Scientist: The target is an N-acetyltransferase from Actinomycetes, and the binder is an antibody Fv, numbered sequentially along each chain.

The target sequence: MNVQKNDDRGSYDAVVDGQVVGMIVYHRPRGDHRITLTHTIVDPAYRGRGIAARLVRHALDDIREQHLTVTNYCTFVADYIADHPEYRQLIDHRFPGHATVPDRPPREHPDDDARAVPDRG

The starting design: VH: EVQLVQSGAEVKKPGASVKVSCKASGYTFIFFPIHWVRQAPGQGLEWIGGIDIYEDKTKYRQKFQGRVTMTADTSTSTVYMELSSLRSEDTAVYYCARGLPYDFYFIGGLKNAVWGQGTLVTVSS VL: DVQVTQSPSSLSASVGDRVTITCRSSQSLEDIEGNNYLSWYLHKPGKAPQLLIYEASDRASGVPDRFSGSGSGTDFTLTISSLQPEDFATYYCMQFYSTSPTFGQGTKVEIK

Folding the sequences together gives this model.
Amino acid sequence: MNVQKNDDRGSYDAVVDGQVVGMIVYHRPRGDHRITLTHTIVDPAYRGRGIAARLVRHALDDIREQHLTVTNYCTFVADYIADHPEYRQLIDHRFPGHATVPDRPPREHPDDDARAVPDRG
Amino acid sequence: EVQLVQSGAEVKKPGASVKVSCKASGYTFIFFPIHWVRQAPGQGLEWIGGIDIYEDKTKYRQKFQGRVTMTADTSTSTVYMELSSLRSEDTAVYYCARGLPYDFYFIGGLKNAVWGQGTLVTVSS
Amino acid sequence: DVQVTQSPSSLSASVGDRVTITCRSSQSLEDIEGNNYLSWYLHKPGKAPQLLIYEASDRASGVPDRFSGSGSGTDFTLTISSLQPEDFATYYCMQFYSTSPTFGQGTKVEIK
């Protein structure tokens, strides 16, 4: 498995046999030293191979090497950091994020158009 | 090469239904939601709804709720949009669009979108 | 639904002109981190919409420097510093602060 960063769309991609089988989706505003991690997804056919954990480790190591801080909304990343506290120092002091269960924070209410990411207001 | 190829033009009578297909290729189909946007003659762009293939969820603009159904067939990497109880104001070009991964909730707002070529649906008596 | 309204609805301009289009939202599109969830699209008949400006001010890949976006909160502006022949098109702002995005009504830029 090889991990590739796609800066154009904002993802770390896990590649097996030329196929993207997992991703961490991120957003990084205009040259900001802070990167926001939103979701970790793995193709169901490739689950049970430790792809998500290896992907998260690679992403966090790359973020540390680039001297970036993390705003985290992904529950898988939060669980990974809880088990690997050496990465806790990457979490941004001003904007740590709200990584809660479930890993899909947006609310779907008939009258609520706001995303479930609470910092939108 | 990432591509979305839509089915051909349709002519329908009021009250009928139309089902437009959008076949995806060149990428991992389940990672990217598909959205549908239309443009009626002389009108602006209008988001109709979207389908999250990974989570098997749909969301529709309220005005289409009850008339639109979006489905996906992972074996053919194809999304379908069916619009029922057609009216003349449903005459439009319908586009499917793929944005960022997991962008069902518009975290990325169709950044780096790949669009289908469009399907003209004409509703006339 | 969050509404966005463009001004003007149309304009006539010559090659080389500076063009300014505004977009006003019914509510703030800015989150507590300072991100503004408004993008600008170009649309020509028979072609798919093209992203010009992402998140109020970020120029999309491959988009010429003459296109710029500014604004925050409820008021946003697209500027074309020196209009080119290929820029005669209809321009749309789109809010994606909510999970049900909405487009402005469009601004048609026509040759004078």
């Amino acid at each position: 498995m090889n991990v590739q960063k796609n800066d154009d769309r904002g993802s770390y991609d896990a590649v097996v046999d030329g196929q993207v089988v997992g991703m961490i989706v991120y957003h990084r505003p205009r040259g900001d030293h802070r990167i926001t991690l939103t979701h970790t997804i793995v193709d169901p056919a490739y689950r049970g191979r430790g792809i998500a954990a290896r992907l998260v480790r690679h992403a966090l190591d790359d973020i540390r090497e680039q001297h970036l801080t993390v705003t985290n909304y992904c529950t898988f990343v939060a669980d990974y950091i809880a088990d690997h506290p050496e990465y806790r120092q990457l979490i941004d002091h001003r904007f740590p994020g709200h990584a809660t269960v479930p890993d899909r924070p947006p609310r779907e209410h008939p009258d609520d158009d706001a995303r479930a990411v609470p910092d939108r207001g | 090469e990432v591509q979305l190829v839509q089915s051909g033009a349709e002519v329908k009578k009021p009250g009928a239904s139309v089902k437009v297909s959008c076949k995806a290729s060149g990428y991992t189909f389940i990672f990217f939601p598909i959205h549908w946007v239309r443009q009626a003659p002389g009108q602006g762009l209008e988001w109709i709804g979207g389908i999250d293939i990974y989570e098997d969820k749909t969301k529709y603009r309220q005005k289409f709720q009850g008339r639109v159904t979006m489905t996906a067939d992972t074996s053919t990497s194809t999304v379908y949009m069916e619009l029922s109880s057609l009216r003349s104001e449903d005459t439009a070009v319908y586009y499917c669009a793929r944005g960022l991964p997991y962008d069902f909730y518009f975290i990325g707002g169709l950044k780096n979108a790949v669009w289908g070529q469009g399907t003209l649906v004409t509703v006339s008596s | 639904d969050v509404q966005v309204t463009q001004s003007p609805s149309s304009l006539s301009a010559s090659v080389g002109d500076r063009v300014t289009i505004t977009c006003r939202s019914s509510q703030s599109l800015e989150d507590i981190e300072g991100n503004n969830y408004l993008s600008w699209y170009l649309h020509k008949p028979g072609k798919a919409p093209q992203l010009l400006i992402y998140e109020a001010s970020d120029r999309a890949s491959g988009v010429p420097d003459r296109f710029s976006g500014s604004g925050s909160g409820t008021d946003f502006t697209l500027t074309i510093s020196s209009l080119q022949p290929e820029d005669f098109a209809t321009y749309y702002c789109m809010q994606f602060y909510s999970t049900s995005p909405t487009f402005g009504q469009g601004t048609k830029v026509e040759i004078k």

Where does the antibody sit?

Colleague: Across strands bearing Val20 to His27 and His39 to Val42, and nearby residues including Asp8, Arg9, Arg30, Arg34 and Arg47. I label antibody residues heavy or light; all others are the target's. Every structure and every effect on binding discussed here is predicted by computer, and none is measured.

Scientist: Each round is compared with the incumbent, the best design so far. What does heavy F32L, in CDR-H1, do?

Colleague: It underperforms badly in silico. The phenylalanine rests against Arg9 and Met23, whereas leucine only grazes Arg9. The pose moves, and light Glu55 loses its hydrogen bond to His27. A broad, flat ring probably covers those long target side chains better than a branched group can.

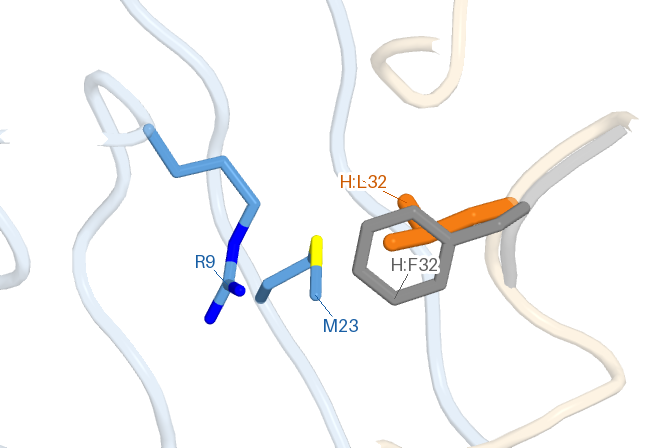
Heavy F32L beside Arg9 and Met23, with the old side chain gray, the new one orange and target residues blue. These views use one predicted model apiece and draw its polar contacts as dashes; the discussion ignores those that don't recur across predictions.

Scientist: How about heavy Y102G, in CDR-H3?

Colleague: It is superior by the score and becomes the incumbent. Tyrosine's packing against His39 and Ile41 gives way to a hydrogen bond from the glycine backbone to His39. With no side chain, glycine may let the loop approach more closely.

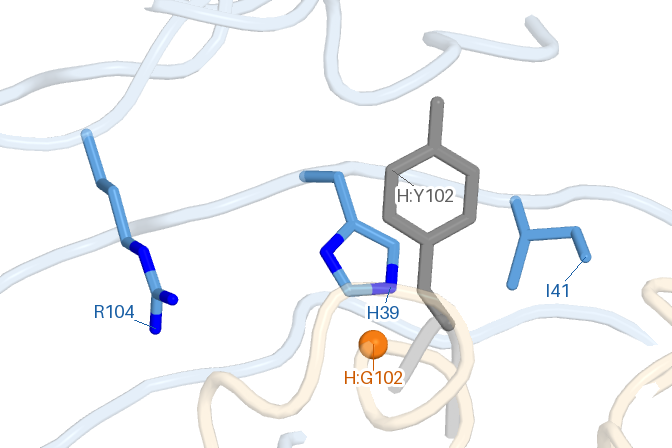
Heavy Y102G with the target's His39, Ile41 and Arg104.

Scientist: And heavy Y54Q in CDR-H2, with light E33F in CDR-L1?

Colleague: That pair is far inferior by the score. Heavy Tyr54 lies against Ile41 and Pro44 and hydrogen-bonds to Arg47 and the Val42 backbone; glutamine hardly reaches them. Light Phe33 touches Arg34 and Phe95 but cannot make glutamate's salt bridge to Arg34 or hydrogen bond to Tyr73. Either mutation could be responsible.

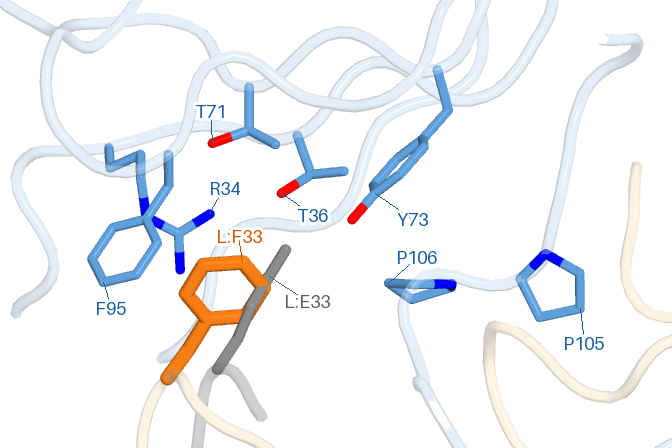
Light E33F among target residues including Arg34, Tyr73 and Phe95.

Scientist: What comes of heavy L100P and heavy F106T, both in CDR-H3?

Colleague: Together they outperform the incumbent in silico and are carried forward. Proline gives up leucine's contact with Arg9, and threonine brushes His39 where phenylalanine brushes Arg104 and Arg107. The antibody resettles: heavy Asp52 forms a salt bridge with Arg120, heavy Gly102 switches its backbone hydrogen bond from His39 to Arg120, and heavy Ile107 meets His27. The benefit may come indirectly, through loop shape.

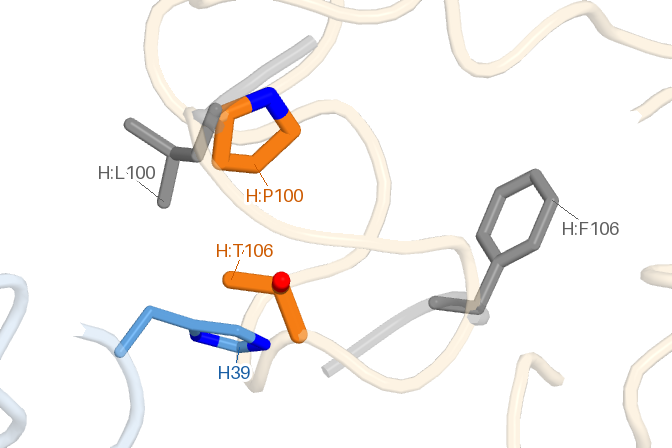
Heavy F106T and L100P with the target's His39, the old binder laid onto the new pose.

Scientist: What about heavy P101R in CDR-H3, plus light S61R in CDR-L2?

Colleague: By the score, this variant is much inferior. Light Arg61 gains a salt bridge to Asp8, which serine scarcely touches. Heavy Arg101 keeps proline's contacts with Met23 and Val25 but trades Arg9 for Ile41, and the altered pose separates heavy Ile30 from Asp43 and heavy Ile107 from His27. A positive charge near Arg9 may be unwelcome.

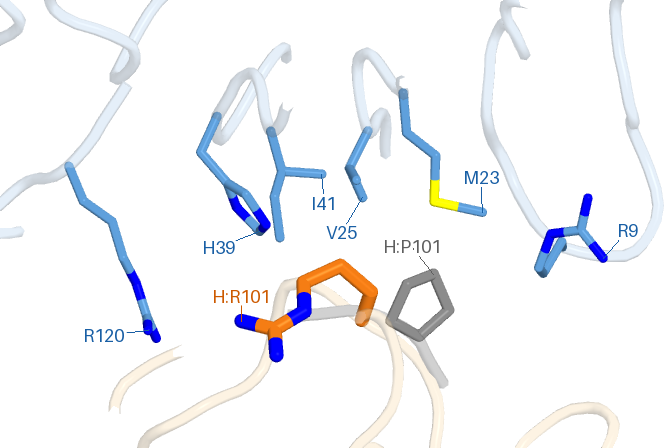
Heavy P101R with target residues including Arg9, Met23, Val25 and Ile41.

Scientist: How does heavy F32Y fare with light I32E, in CDR-L1?

Colleague: It is about level in silico, so the incumbent stays. Tyrosine preserves the ring's packing on Arg9 and Met23 and adds a hydrogen bond to Arg9, while heavy Asp52 and heavy Gly102 let go of Arg120. Light position 32 only skims Phe95 either way.

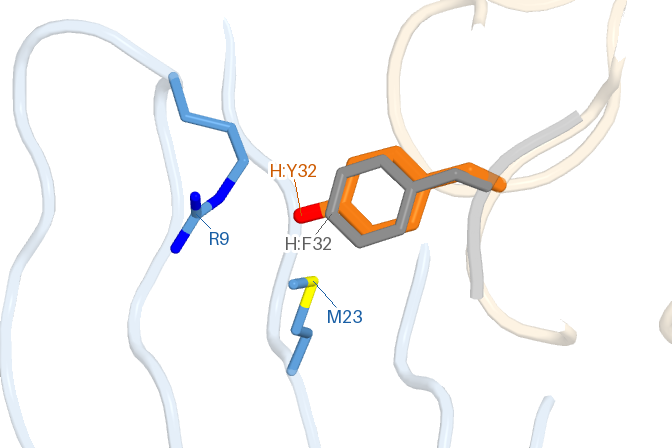
Heavy F32Y with the target's Arg9 and Met23.

Scientist: And heavy Y54T with heavy I107L, in CDR-H3?

Colleague: They underperform by a wide margin in silico. Threonine seems too short to replace tyrosine's hydrogen bonds to Val42 and Arg47, and it only grazes Ile41. Leucine also loses isoleucine's contact with His27, so the blame cannot be assigned to one mutation.

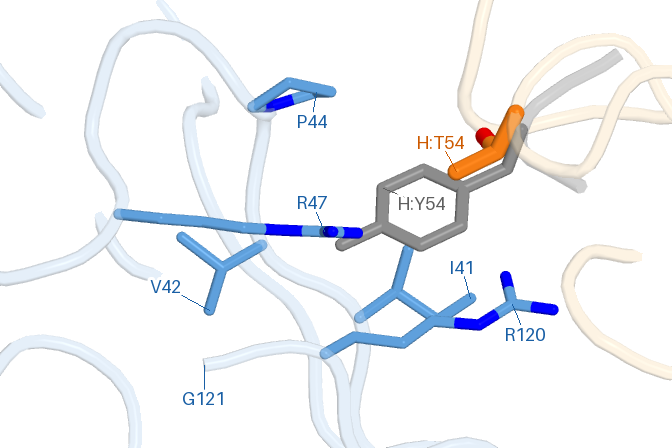
Heavy Y54T with target residues including Ile41, Val42 and Arg47.

Scientist: What happens with heavy F31L in CDR-H1 and light T99D in CDR-L3?

Colleague: The score hardly changes, and neither is kept. Leucine retains phenylalanine's contacts with Val20, Val21, Met23 and Ile41, though not Gly22, Val42 or Asp43. Covering that hydrophobic patch may be enough. Light position 99 has no stable contact in either form. Elsewhere, heavy Thr28 gains a hydrogen bond to Gln19, while salt bridges from heavy Asp52 and light Asp58 lapse.

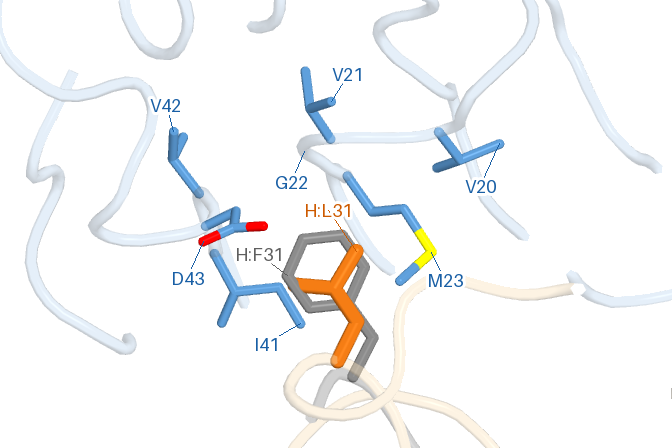
Heavy F31L with the target's Val20 to Met23 and Ile41 to Asp43.

Scientist: And light E55Y alone, in CDR-L2?

Colleague: It roughly ties in silico, leaving the incumbent in place. Tyrosine still leans on His27 but lacks glutamate's hydrogen bond to it, and heavy Ile107 slips off that histidine. The bond therefore looks dispensable, at least when a ring takes its place.

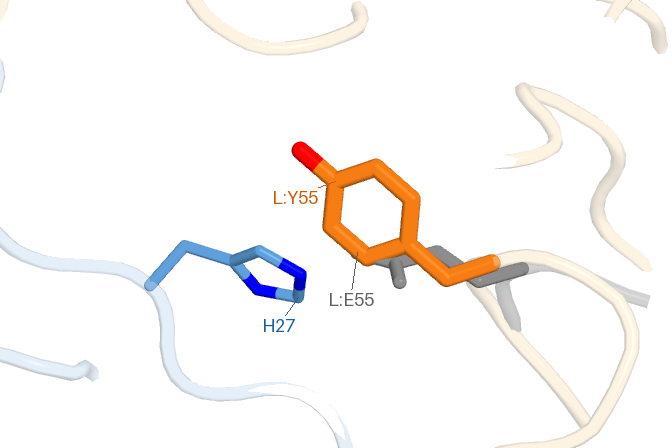
Light E55Y with the target's His27.

Scientist: What of heavy D103Y in CDR-H3, with light D31I in CDR-L1?

Colleague: The result is far inferior by the score. Heavy Asp103 has a salt bridge to Arg120, whereas tyrosine merely brushes His39. Light Asp31 touches Arg115, whereas isoleucine finds no lasting partner. The changed pose also brings light Arg59 near Arg30. Removing acids from a surface facing arginines plausibly spoils the charge match.

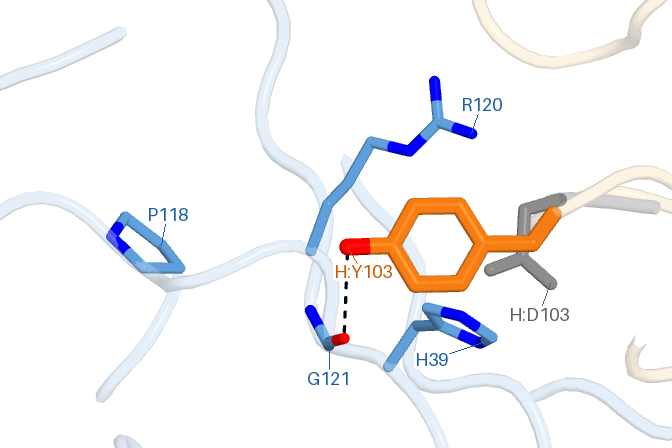
Heavy D103Y with target residues including His39 and Arg120.

Scientist: Suppose heavy F32Y is paired with light S61R?

Colleague: That performs about as well as the incumbent in silico and is not adopted. Tyrosine keeps the ring contacts and hydrogen-bonds to Arg9, and arginine forms a salt bridge with Asp8, while heavy Gly102 loses its bond to Arg120. New polar contacts may do little more than repay the cost of shedding water.

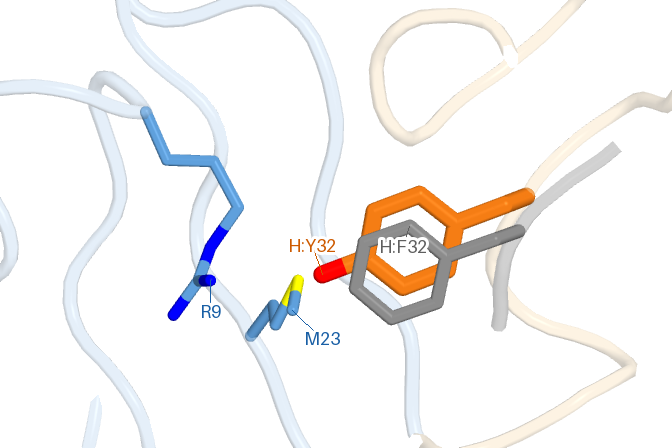
Heavy F32Y shown against the target's Arg9 and Met23.

Scientist: How about heavy N112P, in CDR-H3, with light E33F?

Colleague: It is comparable by the score, and the incumbent holds. Proline exchanges asparagine's hydrogen bond to the Asp8 backbone for contact with Arg9. Light Phe33 loses glutamate's polar bonds but spreads over Arg34, Thr71, Tyr73, Phe95 and Pro106, perhaps compensating. This hints that heavy Y54Q is the costlier mutation in the third round, although the backgrounds differ.

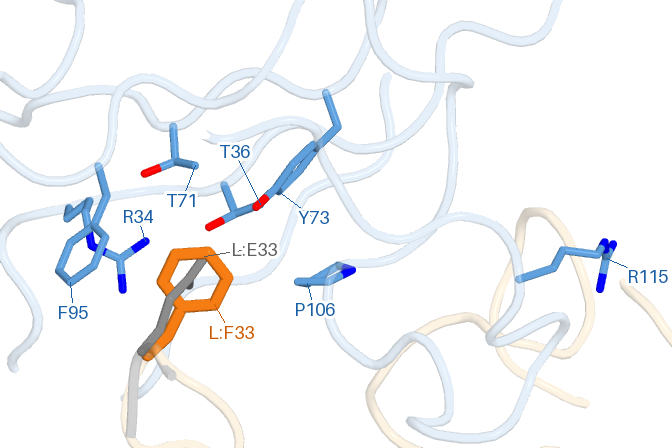
Light E33F with target residues including Arg34, Thr71, Tyr73, Phe95 and Pro106.

Scientist: And heavy F31N with light I32M?

Colleague: It underperforms severely in silico. No reliable pose emerges, so the new contacts are unknown. In the incumbent, heavy Phe31 covers the patch around Val20, Met23 and Ile41, while light Ile32 hardly meets Phe95. I suspect that small, polar asparagine is a poor match for that greasy patch.

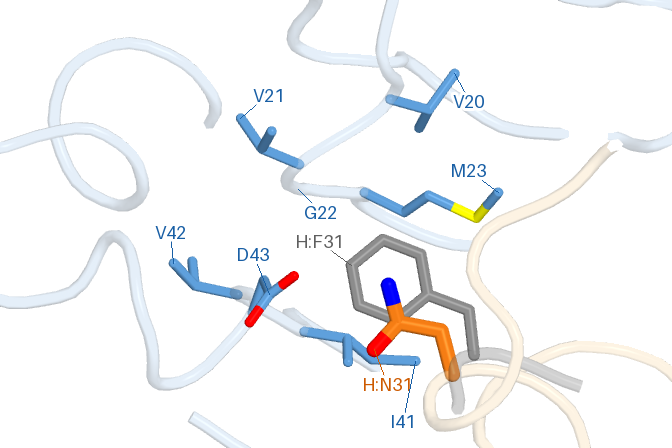
Heavy F31N, laid onto the earlier design's pose, with the target's Val20 to Met23 and Ile41 to Asp43.

Scientist: What does heavy N112L do alongside light S61R?

Colleague: The pair is superior by the score, and both join the incumbent. Leucine drops the hydrogen bond to Asp8 and has no settled contact, while arginine lies against Asp8 more fully than serine. Heavy Ile107 gains Thr36, Thr38 and Pro105, suggesting a better-seated CDR-H3. Light S61R also appears in a losing and a level variant, so the credit belongs to the combination.

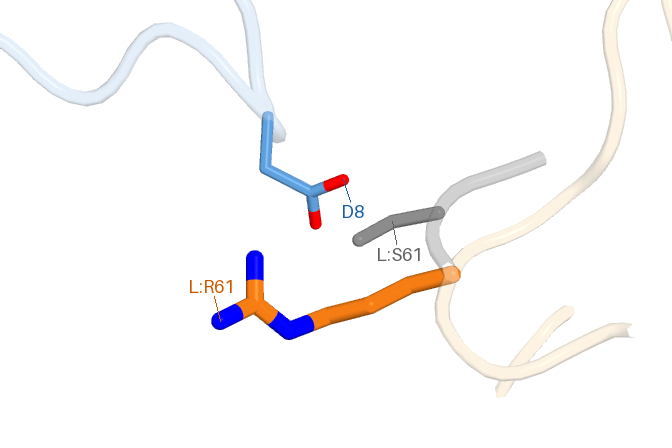
Light S61R with the target's Asp8.

Scientist: How do heavy Y54H and light Y97A, in CDR-L3, fare?

Colleague: They underperform in silico. Histidine keeps a ring on Ile41 but loses the hydrogen bonds to Val42 and Arg47. Light Tyr97 lies along Arg107 and His109 and hydrogen-bonds with the stretch from Arg107 to His109; alanine keeps none of this. Both losses could contribute.

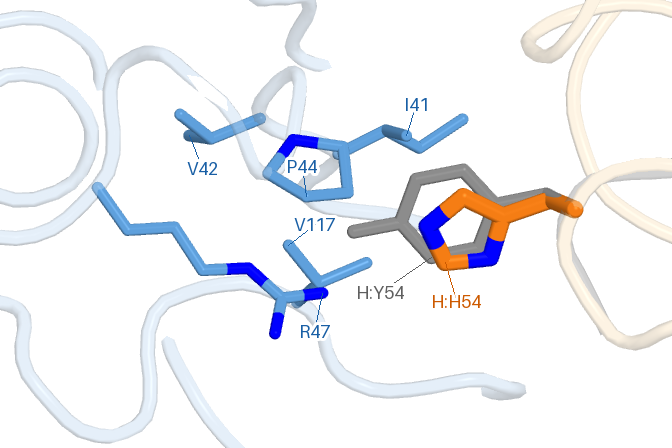
Heavy Y54H with target residues including Ile41, Val42 and Arg47.

Scientist: And heavy F32Y with heavy P100S?

Colleague: This is greatly inferior by the score. Tyrosine again keeps its packing and bonds to Arg9, and neither residue at heavy position 100 holds the target. Yet CDR-H3 contacts rearrange: heavy Tyr105 leaves Arg104, heavy Ile107 leaves Thr36 and Thr38, and heavy Thr106 meets Thr38 and His39. Since heavy F32Y is tolerated in earlier pairs, losing proline's backbone constraint is the likelier cause.

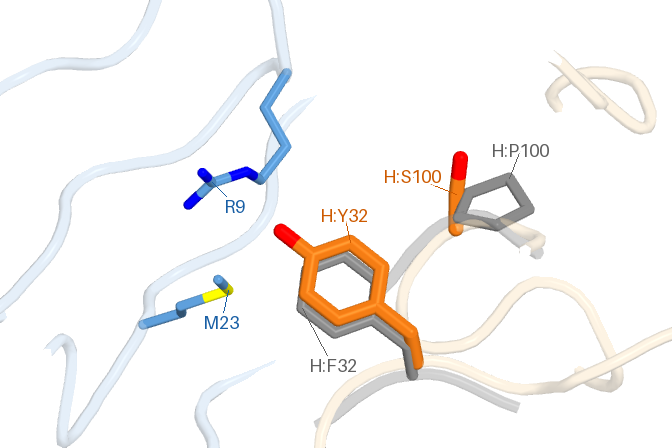
Heavy F32Y and P100S with the target's Arg9 and Met23.

Scientist: What about heavy P101W with light S98D, in CDR-L3?

Colleague: In silico, it underperforms heavily. Tryptophan retains Met23 and Val25 and reaches His39 and Ile41 but, like arginine here, loses proline's contact with Arg9. Light position 98 stays marginal near Arg107, though light Tyr97 loses its backbone bond to Arg107 and light Thr99 leaves Asp112. Disturbance of either loop could explain it.

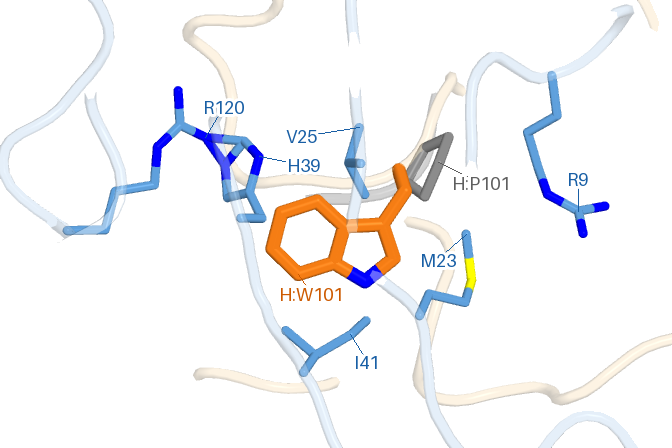
Heavy P101W with target residues including Arg9, Met23, Val25 and His39.

Scientist: Which design is best overall?

Colleague: The one carrying heavy L100P, Y102G, F106T and N112L with light S61R. It is far superior to the start by the score, and its interface is predicted with confidence.

Its sequence: VH: EVQLVQSGAEVKKPGASVKVSCKASGYTFIFFPIHWVRQAPGQGLEWIGGIDIYEDKTKYRQKFQGRVTMTADTSTSTVYMELSSLRSEDTAVYYCARGPPGDFYTIGGLKLAVWGQGTLVTVSS VL: DVQVTQSPSSLSASVGDRVTITCRSSQSLEDIEGNNYLSWYLHKPGKAPQLLIYEASDRARGVPDRFSGSGSGTDFTLTISSLQPEDFATYYCMQFYSTSPTFGQGTKVEIK

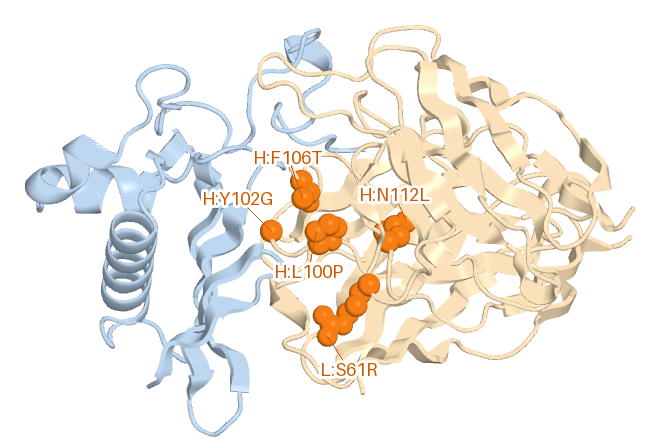
The whole final complex, with the target pale blue, the binder pale orange and side chains that differ from the start as orange spheres.

Scientist: So what does this target want from a binder?

Colleague: The predictions favor a sizeable hydrophobic residue at heavy 31, phenylalanine or leucine, over Val20, Met23 and Ile41, and an aromatic ring at heavy 32 against Arg9 and Met23. At heavy 54 they favor tyrosine, which both packs and hydrogen-bonds. In CDR-H3 they prefer prolines at heavy 100 and 101 and glycine at heavy 102, apparently for loop shape, with heavy Ile107 against His27, Thr36 and Thr38.

Around that core, the best model has light Tyr97 along Arg107 to His109, light Arg61 on Asp8, and acids facing an arginine-rich surface, though light Glu33 and light Glu55 can each give way to a ring.

The predictions argue against losing the ring at heavy 32. With less certainty, because the mutations come in pairs, they also argue against a small polar residue at heavy 31, shortening heavy Tyr54 or light Tyr97, replacing either proline, or removing heavy Asp103 and light Asp31 together.